# Mutating a minibinder against a Streptomyces mercuric resistance regulator

The binder covered a largely helical surface of the mercuric resistance operon regulatory protein from Streptomyces. This surface offered several arginines, a tyrosine and small hydroxyl-bearing side chains.

Target sequence: MTPTDAARAAGVPVSTLRYYERRGFLSPERDPHSGYRRYSEEDVRRARFVQRAQRLGFGMGDVAAFLTLSEKGVVPSSRLRAVVEAKLADLDSRIADLARMREALAALADGAADGDCACPVEAALTGAGPGTGSAPGS

Starting binder, 83 residues: GLSAAEKNDRAFDRFSAQEDKLEDAIEKGESLDKIKRLARVAKRLAQPFRGEDFGRAVLRFLKAALKAKSVKEVKAAYDKFMN

This is the structural model for those sequences.
């Protein structure tokens, strides 16, 4: 694939493909006549994976380790495993916080329908565990 | 004149070269003042890519490096960016 076609297929700008190549995630071949980059379908899949992982907050080295694990099926080193486990714990915490927020909003909807000024949402938002405010969102 | 794609490629080349200089300075443990000078230039050269996922990540690192009070703090920010 040409750089433009690969960028479209991966859903990223061409400059992002160049940056991923710079970081060693991609190894596109060069056309022997033109010298232009030629991206494989594997390069496109890797680029999509790297972009998604970055959006979830993974660092570049963590993403490199995940790609190695994903492609080789090898049990990761203890360091890689610890990084993955820490990220999973962070995601679980965020999911739990969202679940609590959803339930508090549901309770507000019930209370608002009854005309109460009871504040289960206010209690959940103000008195929820310390973790709810410690990780700024987005 | 250069096309938009050619201008973007040249902007990427300038940014990439500056990031190499910055990373080398950090790896060699050069002075905080030199590292911050390189980081300021890298931050300027990264602006065309600020809307991209990699560009945002790089800019977060550069902002942390520019706030650092020691080379040790710069290296910590760099390790976080890379790992």
């Amino acid at each position: 694939m040409t750089p433009t076609d690969a960028a479209r297929a991966a859903g990223v700008p061409v400059s992002t493909l160049r940056y991923y190549e710079r970081r060693g995630f991609l190894s596109p071949e060069r056309d022997p006549h033109s010298g232009y980059r030629r991206y494989s379908e594997e390069d496109v899949r890797r680029a999509r994976f790297v972009q998604r992982a970055q959006r979830l907050g993974f660092g570049m080295g963590d993403v490199a380790a995940f790609l190695t694990l994903s492609e080789k099926g090898v049990v990761p080193s203890s360091r890689l495993r610890a990084v993955v486990e820490a990220k999973l714990a962070d995601l679980d915490s965020r999911i739990a916080d969202l679940a609590r927020m959803r339930e508090a909003l549901a309770a507000l909807a019930d209370g608002a329908a009854d005309g109460d000024c009871a504040c289960p949402v206010e209690a959940a938002l103000t008195g929820a565990g310390p973790g709810t405010g410690s990780a700024p969102g987005s | 004149g250069l096309s938009a794609a050619e201008k973007n490629d040249r902007a990427f080349d300038r940014f990439s070269a500056q990031e190499d200089k910055l990373e080398d300075a950090i790896e060699k443990g050069e002075s905080l003042d030199k590292i911050k000078r390189l980081a300021r230039v890298a931050k300027r050269l990264a602006q065309p890519f600020r809307g991209e996922d990699f560009g945002r990540a790089v800019l977060r690192f550069l902002k942390a490096a520019l706030k650092a009070k020691s080379v040790k703090e710069v290296k910590a920010a760099y390790d976080k960016f890379m790992n």

The binder's first helix lay along target R18, Y19, R22 and R23, while a loop and its third helix met target P13, S15, T16 and R55. All structures and binding outcomes here were computed, and none was measured. Each round mutated the current lead, initially the starting binder, and was compared with it. Mutated positions always belong to the binder.

## Round 1: E to R at position 19

The modelled interaction got much weaker. E19, in the first helix, had hydrogen-bonded to target Y19 and formed salt bridges with target R22 and R23. The variant had no reliable pose, plausibly because another arginine brought repulsion to this positive patch.

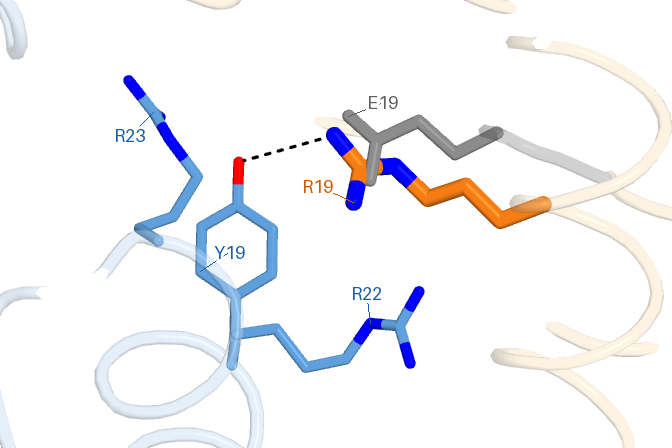
E to R at position 19 near target Y19, R22 and R23, with the old side chain gray, the new one orange and target residues blue. In every panel, a dashed line is a polar contact in that particular model; the text follows the consensus of the predictions, so the two can differ.

## Round 2: F to M at position 15, D to P at position 53, E to D at position 73

Together these greatly weakened the modelled interaction. F15 had rested against target Y19, D53 had engaged target Q51 and R55, and E73 had made no lasting contact. Losing the aromatic ring or the acid could have mattered, but no dependable pose emerged to distinguish them.

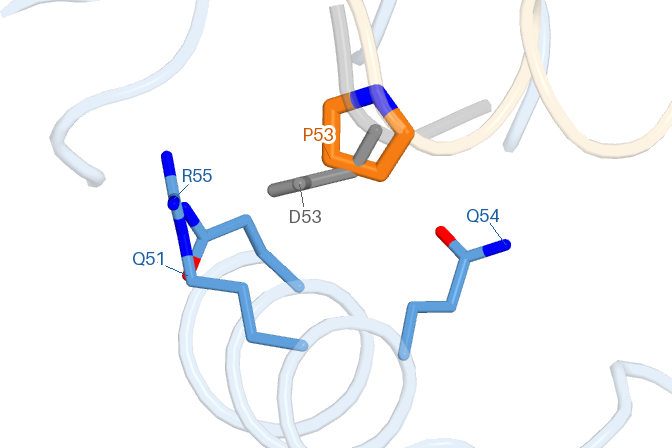
D to P at position 53, with target Q51, Q54 and R55.

## Round 3: F to D at position 12

A far weaker modelled interaction followed. In the first helix, F12 had lain against target R18 and Y19. Aspartate left the placement uncertain despite the nearby arginine, suggesting that the ring's broad surface mattered more than a complementary charge.

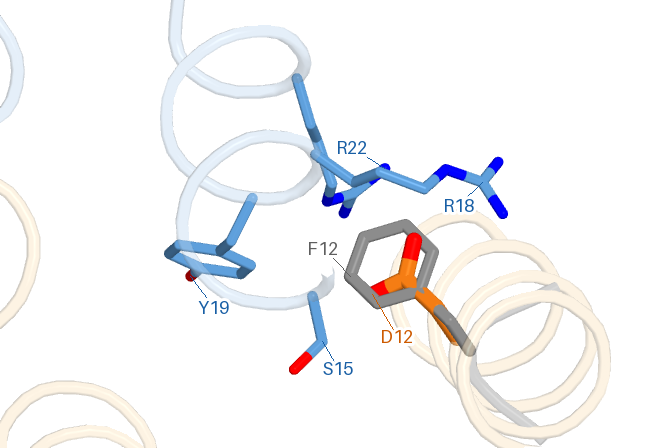
F to D at position 12, overlaid on the earlier pose, with target S15, R18, Y19 and R22.

## Round 4: E to Q at position 19, F to L at position 54

The modelled interaction weakened sharply. Glutamine removed the charge facing target R22 and R23, while leucine replaced a third-helix ring that had covered target S15, T16 and Y19. No trustworthy pose resulted, and neither mutation could be blamed individually.

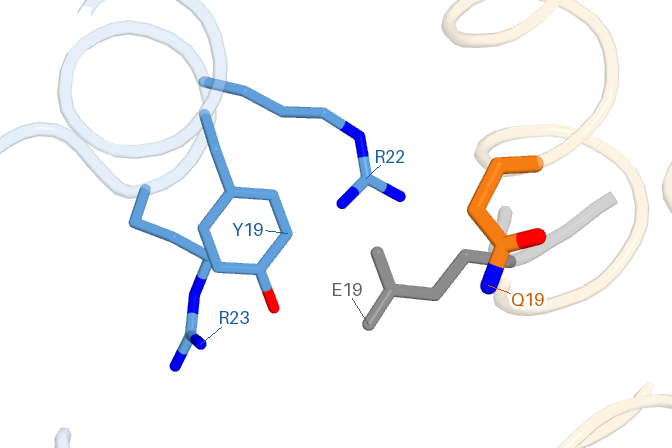
E to Q at position 19, with target Y19, R22 and R23.

## Round 5: A to E at position 5, S to D at position 16, M to L at position 82

The modelled interaction got stronger, and this variant became the current lead. E5 gained a hydrogen bond to target T4, and D16 turned serine's hydrogen bond with target R22 into a salt bridge. Near the binder's end, L82 only grazed target R23, M60 and G61, where methionine had contacted R23 and bonded to G61 through the backbone.

Binder E19 also lost its contacts with target Y19 and R23. The new salt bridge may have helped, but its contribution was not isolated.

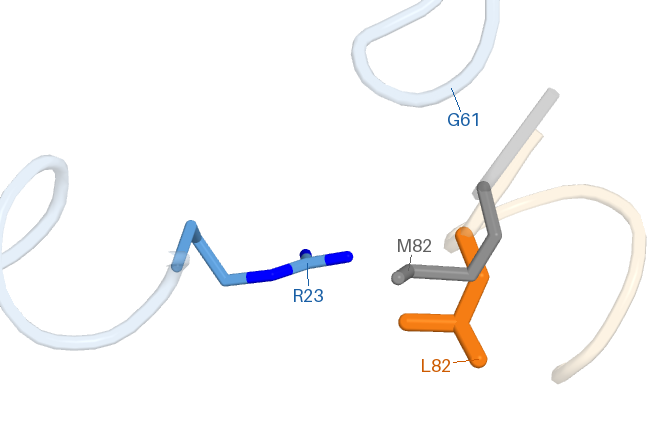
M to L at position 82, with target R23 and G61.

## Round 6: E to R at position 19, A to K at position 76

This pair made the modelled interaction much weaker. Where E19 had leaned on target R22, the new arginine put like charges together. Binder E23 lost its salt bridge to R22, and binder V58 lost contact with target Y19. Position 76 made no persistent contact either way, so repulsion seemed the likelier cause, echoing round 1.

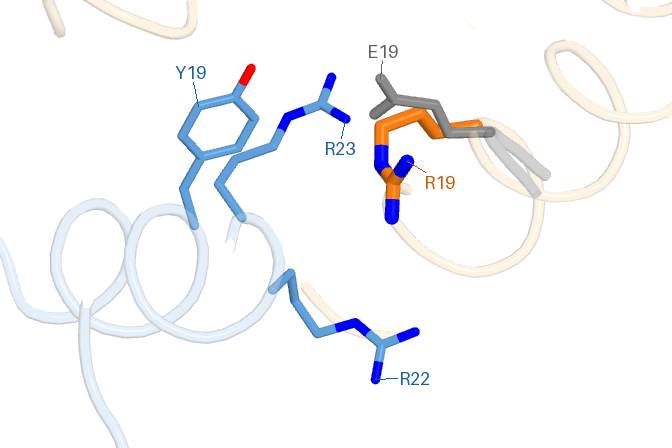
E to R at position 19, with target Y19, R22 and R23.

## Round 7: E to M at position 19

Methionine strengthened the modelled interaction and was carried forward. It only brushed target R22, and binder V58 lost contact with target Y19, so the contacts did not explain the gain. With its salt bridges already gone, the glutamate may have been dispensable among so many neighbouring acids.

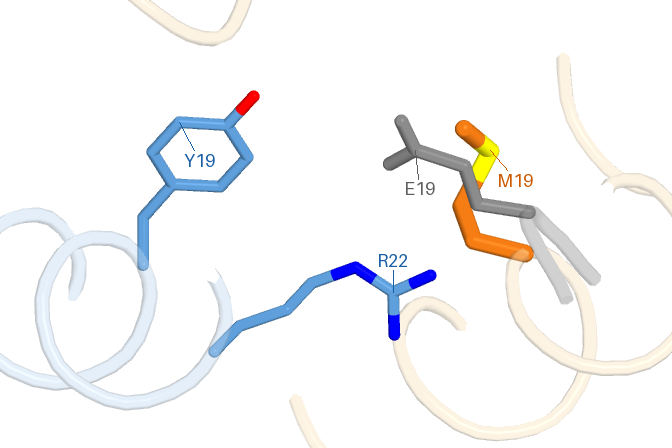
E to M at position 19, with target Y19 and R22.

## Round 8: D to N at position 16, L to Q at position 82

The modelled interaction became weaker. N16 still touched and hydrogen-bonded to target R22 but could not form aspartate's salt bridge. Q82 preserved a backbone hydrogen bond that L82 had by then made with target R23. The missing charge was a plausible cause, though the mutations were not separated.

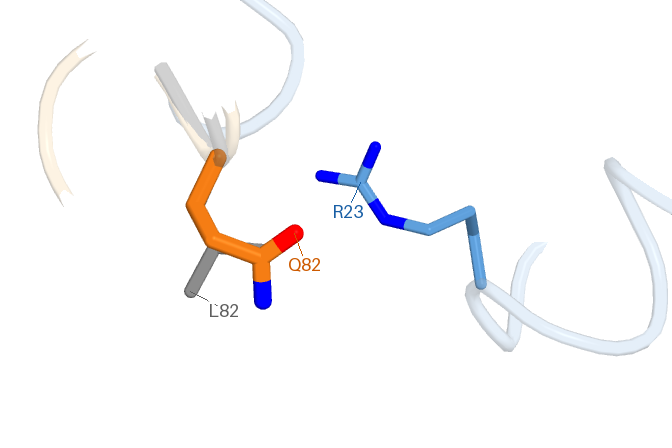
L to Q at position 82, with target R23.

## Round 9: A to D at position 57, F to L at position 81

A stronger modelled interaction made this the current lead. D57, in the third helix, lightly touched target Q54, where alanine had made no regular contact. L81, in the fourth, skimmed target Y19, R23 and M60, whereas phenylalanine had skimmed only Y19. Binder F12 gained contact with target S15, and binder V58 returned to target Y19, suggesting that the pair improved the overall fit.

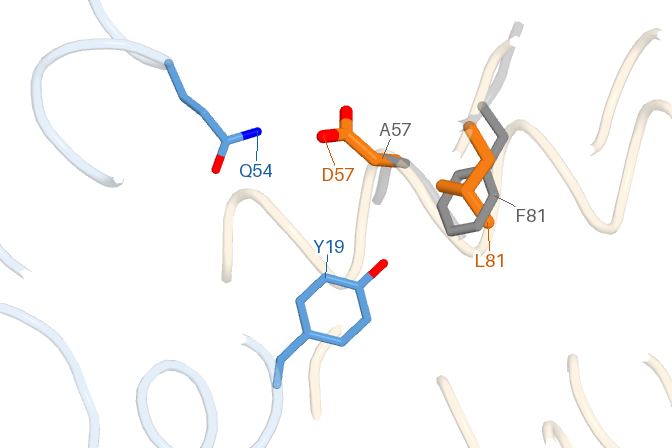
F to L at position 81 and A to D at position 57, with target Y19 and Q54.

## Round 10: E to S at position 52

The modelled interaction got far weaker. From its loop, E52 had lain against target P13 and hydrogen-bonded to S15 and T16, including the T16 backbone. Serine scarcely reached T16, and was probably too short to replace a carboxylate that accepted several bonds at once.

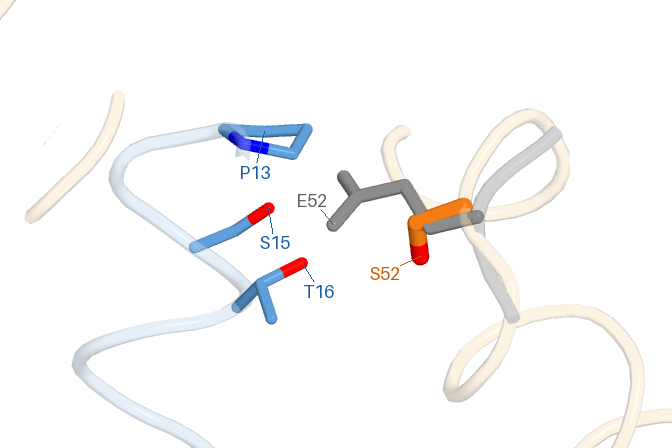
E to S at position 52, with target P13, S15 and T16.

## Round 11: E to A at position 5

The modelled interaction was essentially unchanged, and the current lead kept E5. Alanine gave up the hydrogen bond to target T4, so this peripheral contact apparently contributed little.

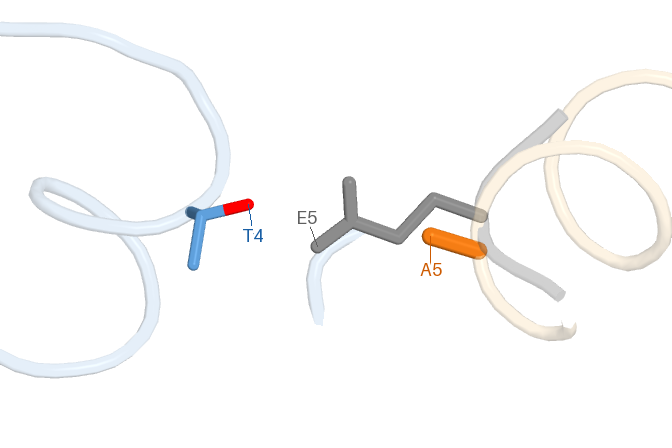
E to A at position 5, with target T4.

## Round 12: D to N at position 9, F to G at position 12, L to M at position 82

These left the modelled interaction much weaker, with no credible pose. D9 had formed a salt bridge with target R18, F12 had covered target S15, R18 and Y19, and L82 had made backbone hydrogen bonds with target R23 and G61. Losing the ring was a likely contributor, given round 3, and glycine can also destabilize helices.

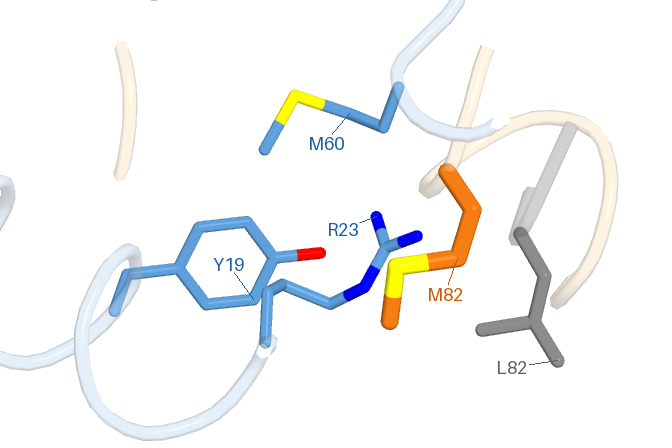
L to M at position 82, with target Y19, R23 and M60.

## Round 13: F to K at position 12

Lysine also weakened the modelled interaction greatly. The ring over target S15, R18 and Y19 was gone, and the binder could not be placed reliably. Since both charges had fared badly here, lost aromatic packing was a simpler explanation than repulsion alone.

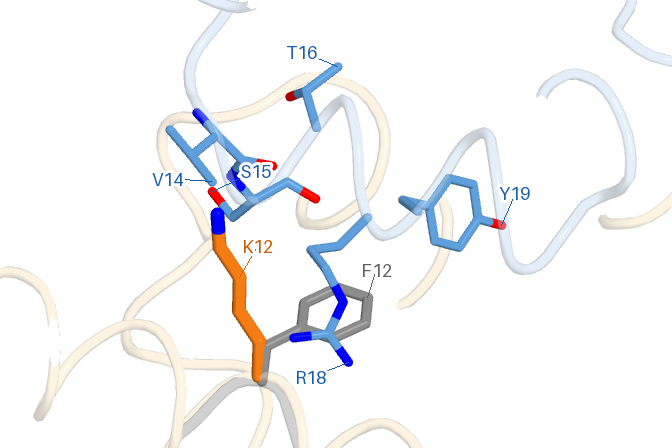
F to K at position 12, overlaid on the earlier pose, with target V14, S15, T16, R18 and Y19.

## Round 14: E to S at position 52, L to M at position 82, N to D at position 83

Again the modelled interaction was far weaker, and the pose was uncertain. L82 and N83 had made backbone hydrogen bonds around target R23, M60 and G61. Their replacements could not be judged, because losing E52's bonds to target S15 and T16 had already proved costly alone.

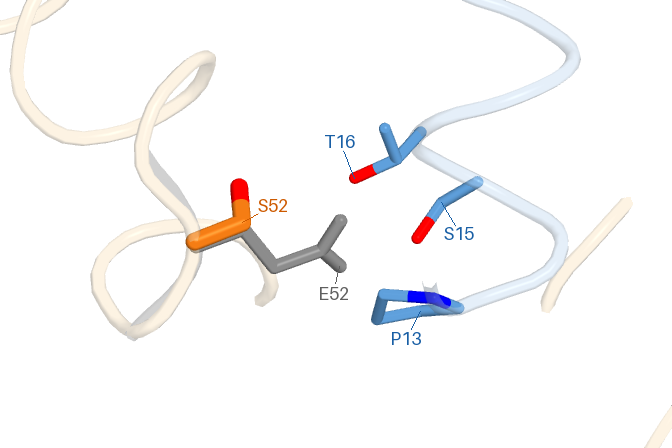
E to S at position 52, overlaid on the earlier pose, with target P13, S15 and T16.

## Round 15: D to S at position 9, E to P at position 52, L to N at position 81

The combination produced a much weaker modelled interaction. S9 replaced the salt bridge to target R18 with hydrogen bonds, while P52 and N81 lost their predecessors' contacts. Binder D53 gained a backbone hydrogen bond with target Q54, but binder F54 left target T16 and binder N83 lost its bond to target M60. Removing E52's network probably explained much of the decline.

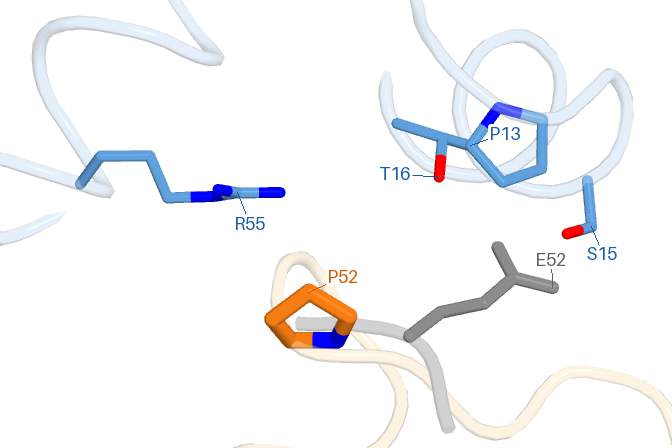
E to P at position 52, with target P13, S15, T16 and R55.

## Round 16: E to P at position 23, E to K at position 52, L to I at position 82

The modelled interaction weakened markedly, leaving no reliable pose. Proline removed E23's salt bridge to target R22 and may have distorted the first helix. Lysine could not accept E52's hydrogen bonds from target S15 and T16. Any effect of isoleucine on the backbone bonds at position 82 remained unknown.

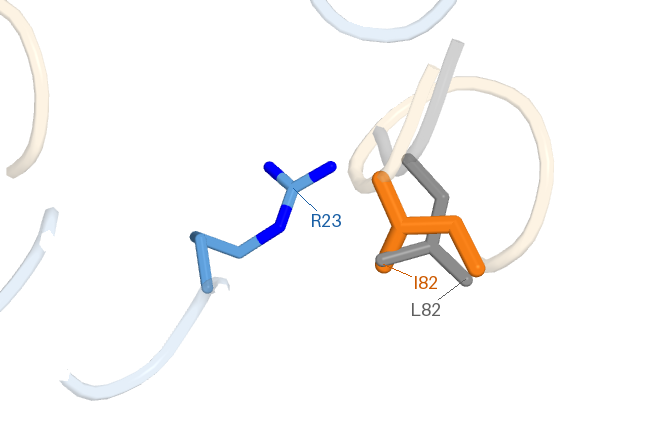
L to I at position 82, overlaid on the earlier pose, with target R23.

## The resulting design

The best design came from round 9 and carried E5, D16, M19, D57, L81 and L82. Its modelled interaction was much stronger than the starting binder's, and its interface was predicted with confidence.

Final binder: GLSAEEKNDRAFDRFDAQMDKLEDAIEKGESLDKIKRLARVAKRLAQPFRGEDFGRDVLRFLKAALKAKSVKEVKAAYDKLLN

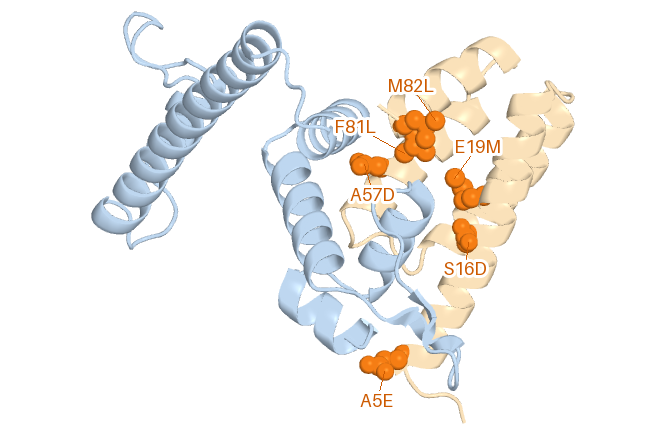
The final complex, with the target pale blue, the binder pale orange and side chains differing from the start as orange spheres.

## What this target wants

The predictions most clearly favored an aromatic ring at binder position 12, over target S15, R18 and Y19, and glutamate at 52, bonding to target S15 and T16. Binder F49, F54 and V58 added hydrophobic packing, though none was tested alone.

The favored design also met target arginines with acids: D9 and D13 for R18, D16, D20 and E23 for R22, and D53 for R55. Binder positions 82 and 83 held target R23, M60 and G61 through backbone hydrogen bonds, with no side-chain preference established. Position 19 favored methionine over glutamate once the salt bridges there had gone, and position 5 accepted alanine or glutamate. The predictions argued against arginine at 19, a charged residue at 12, and giving up the glutamate at 52.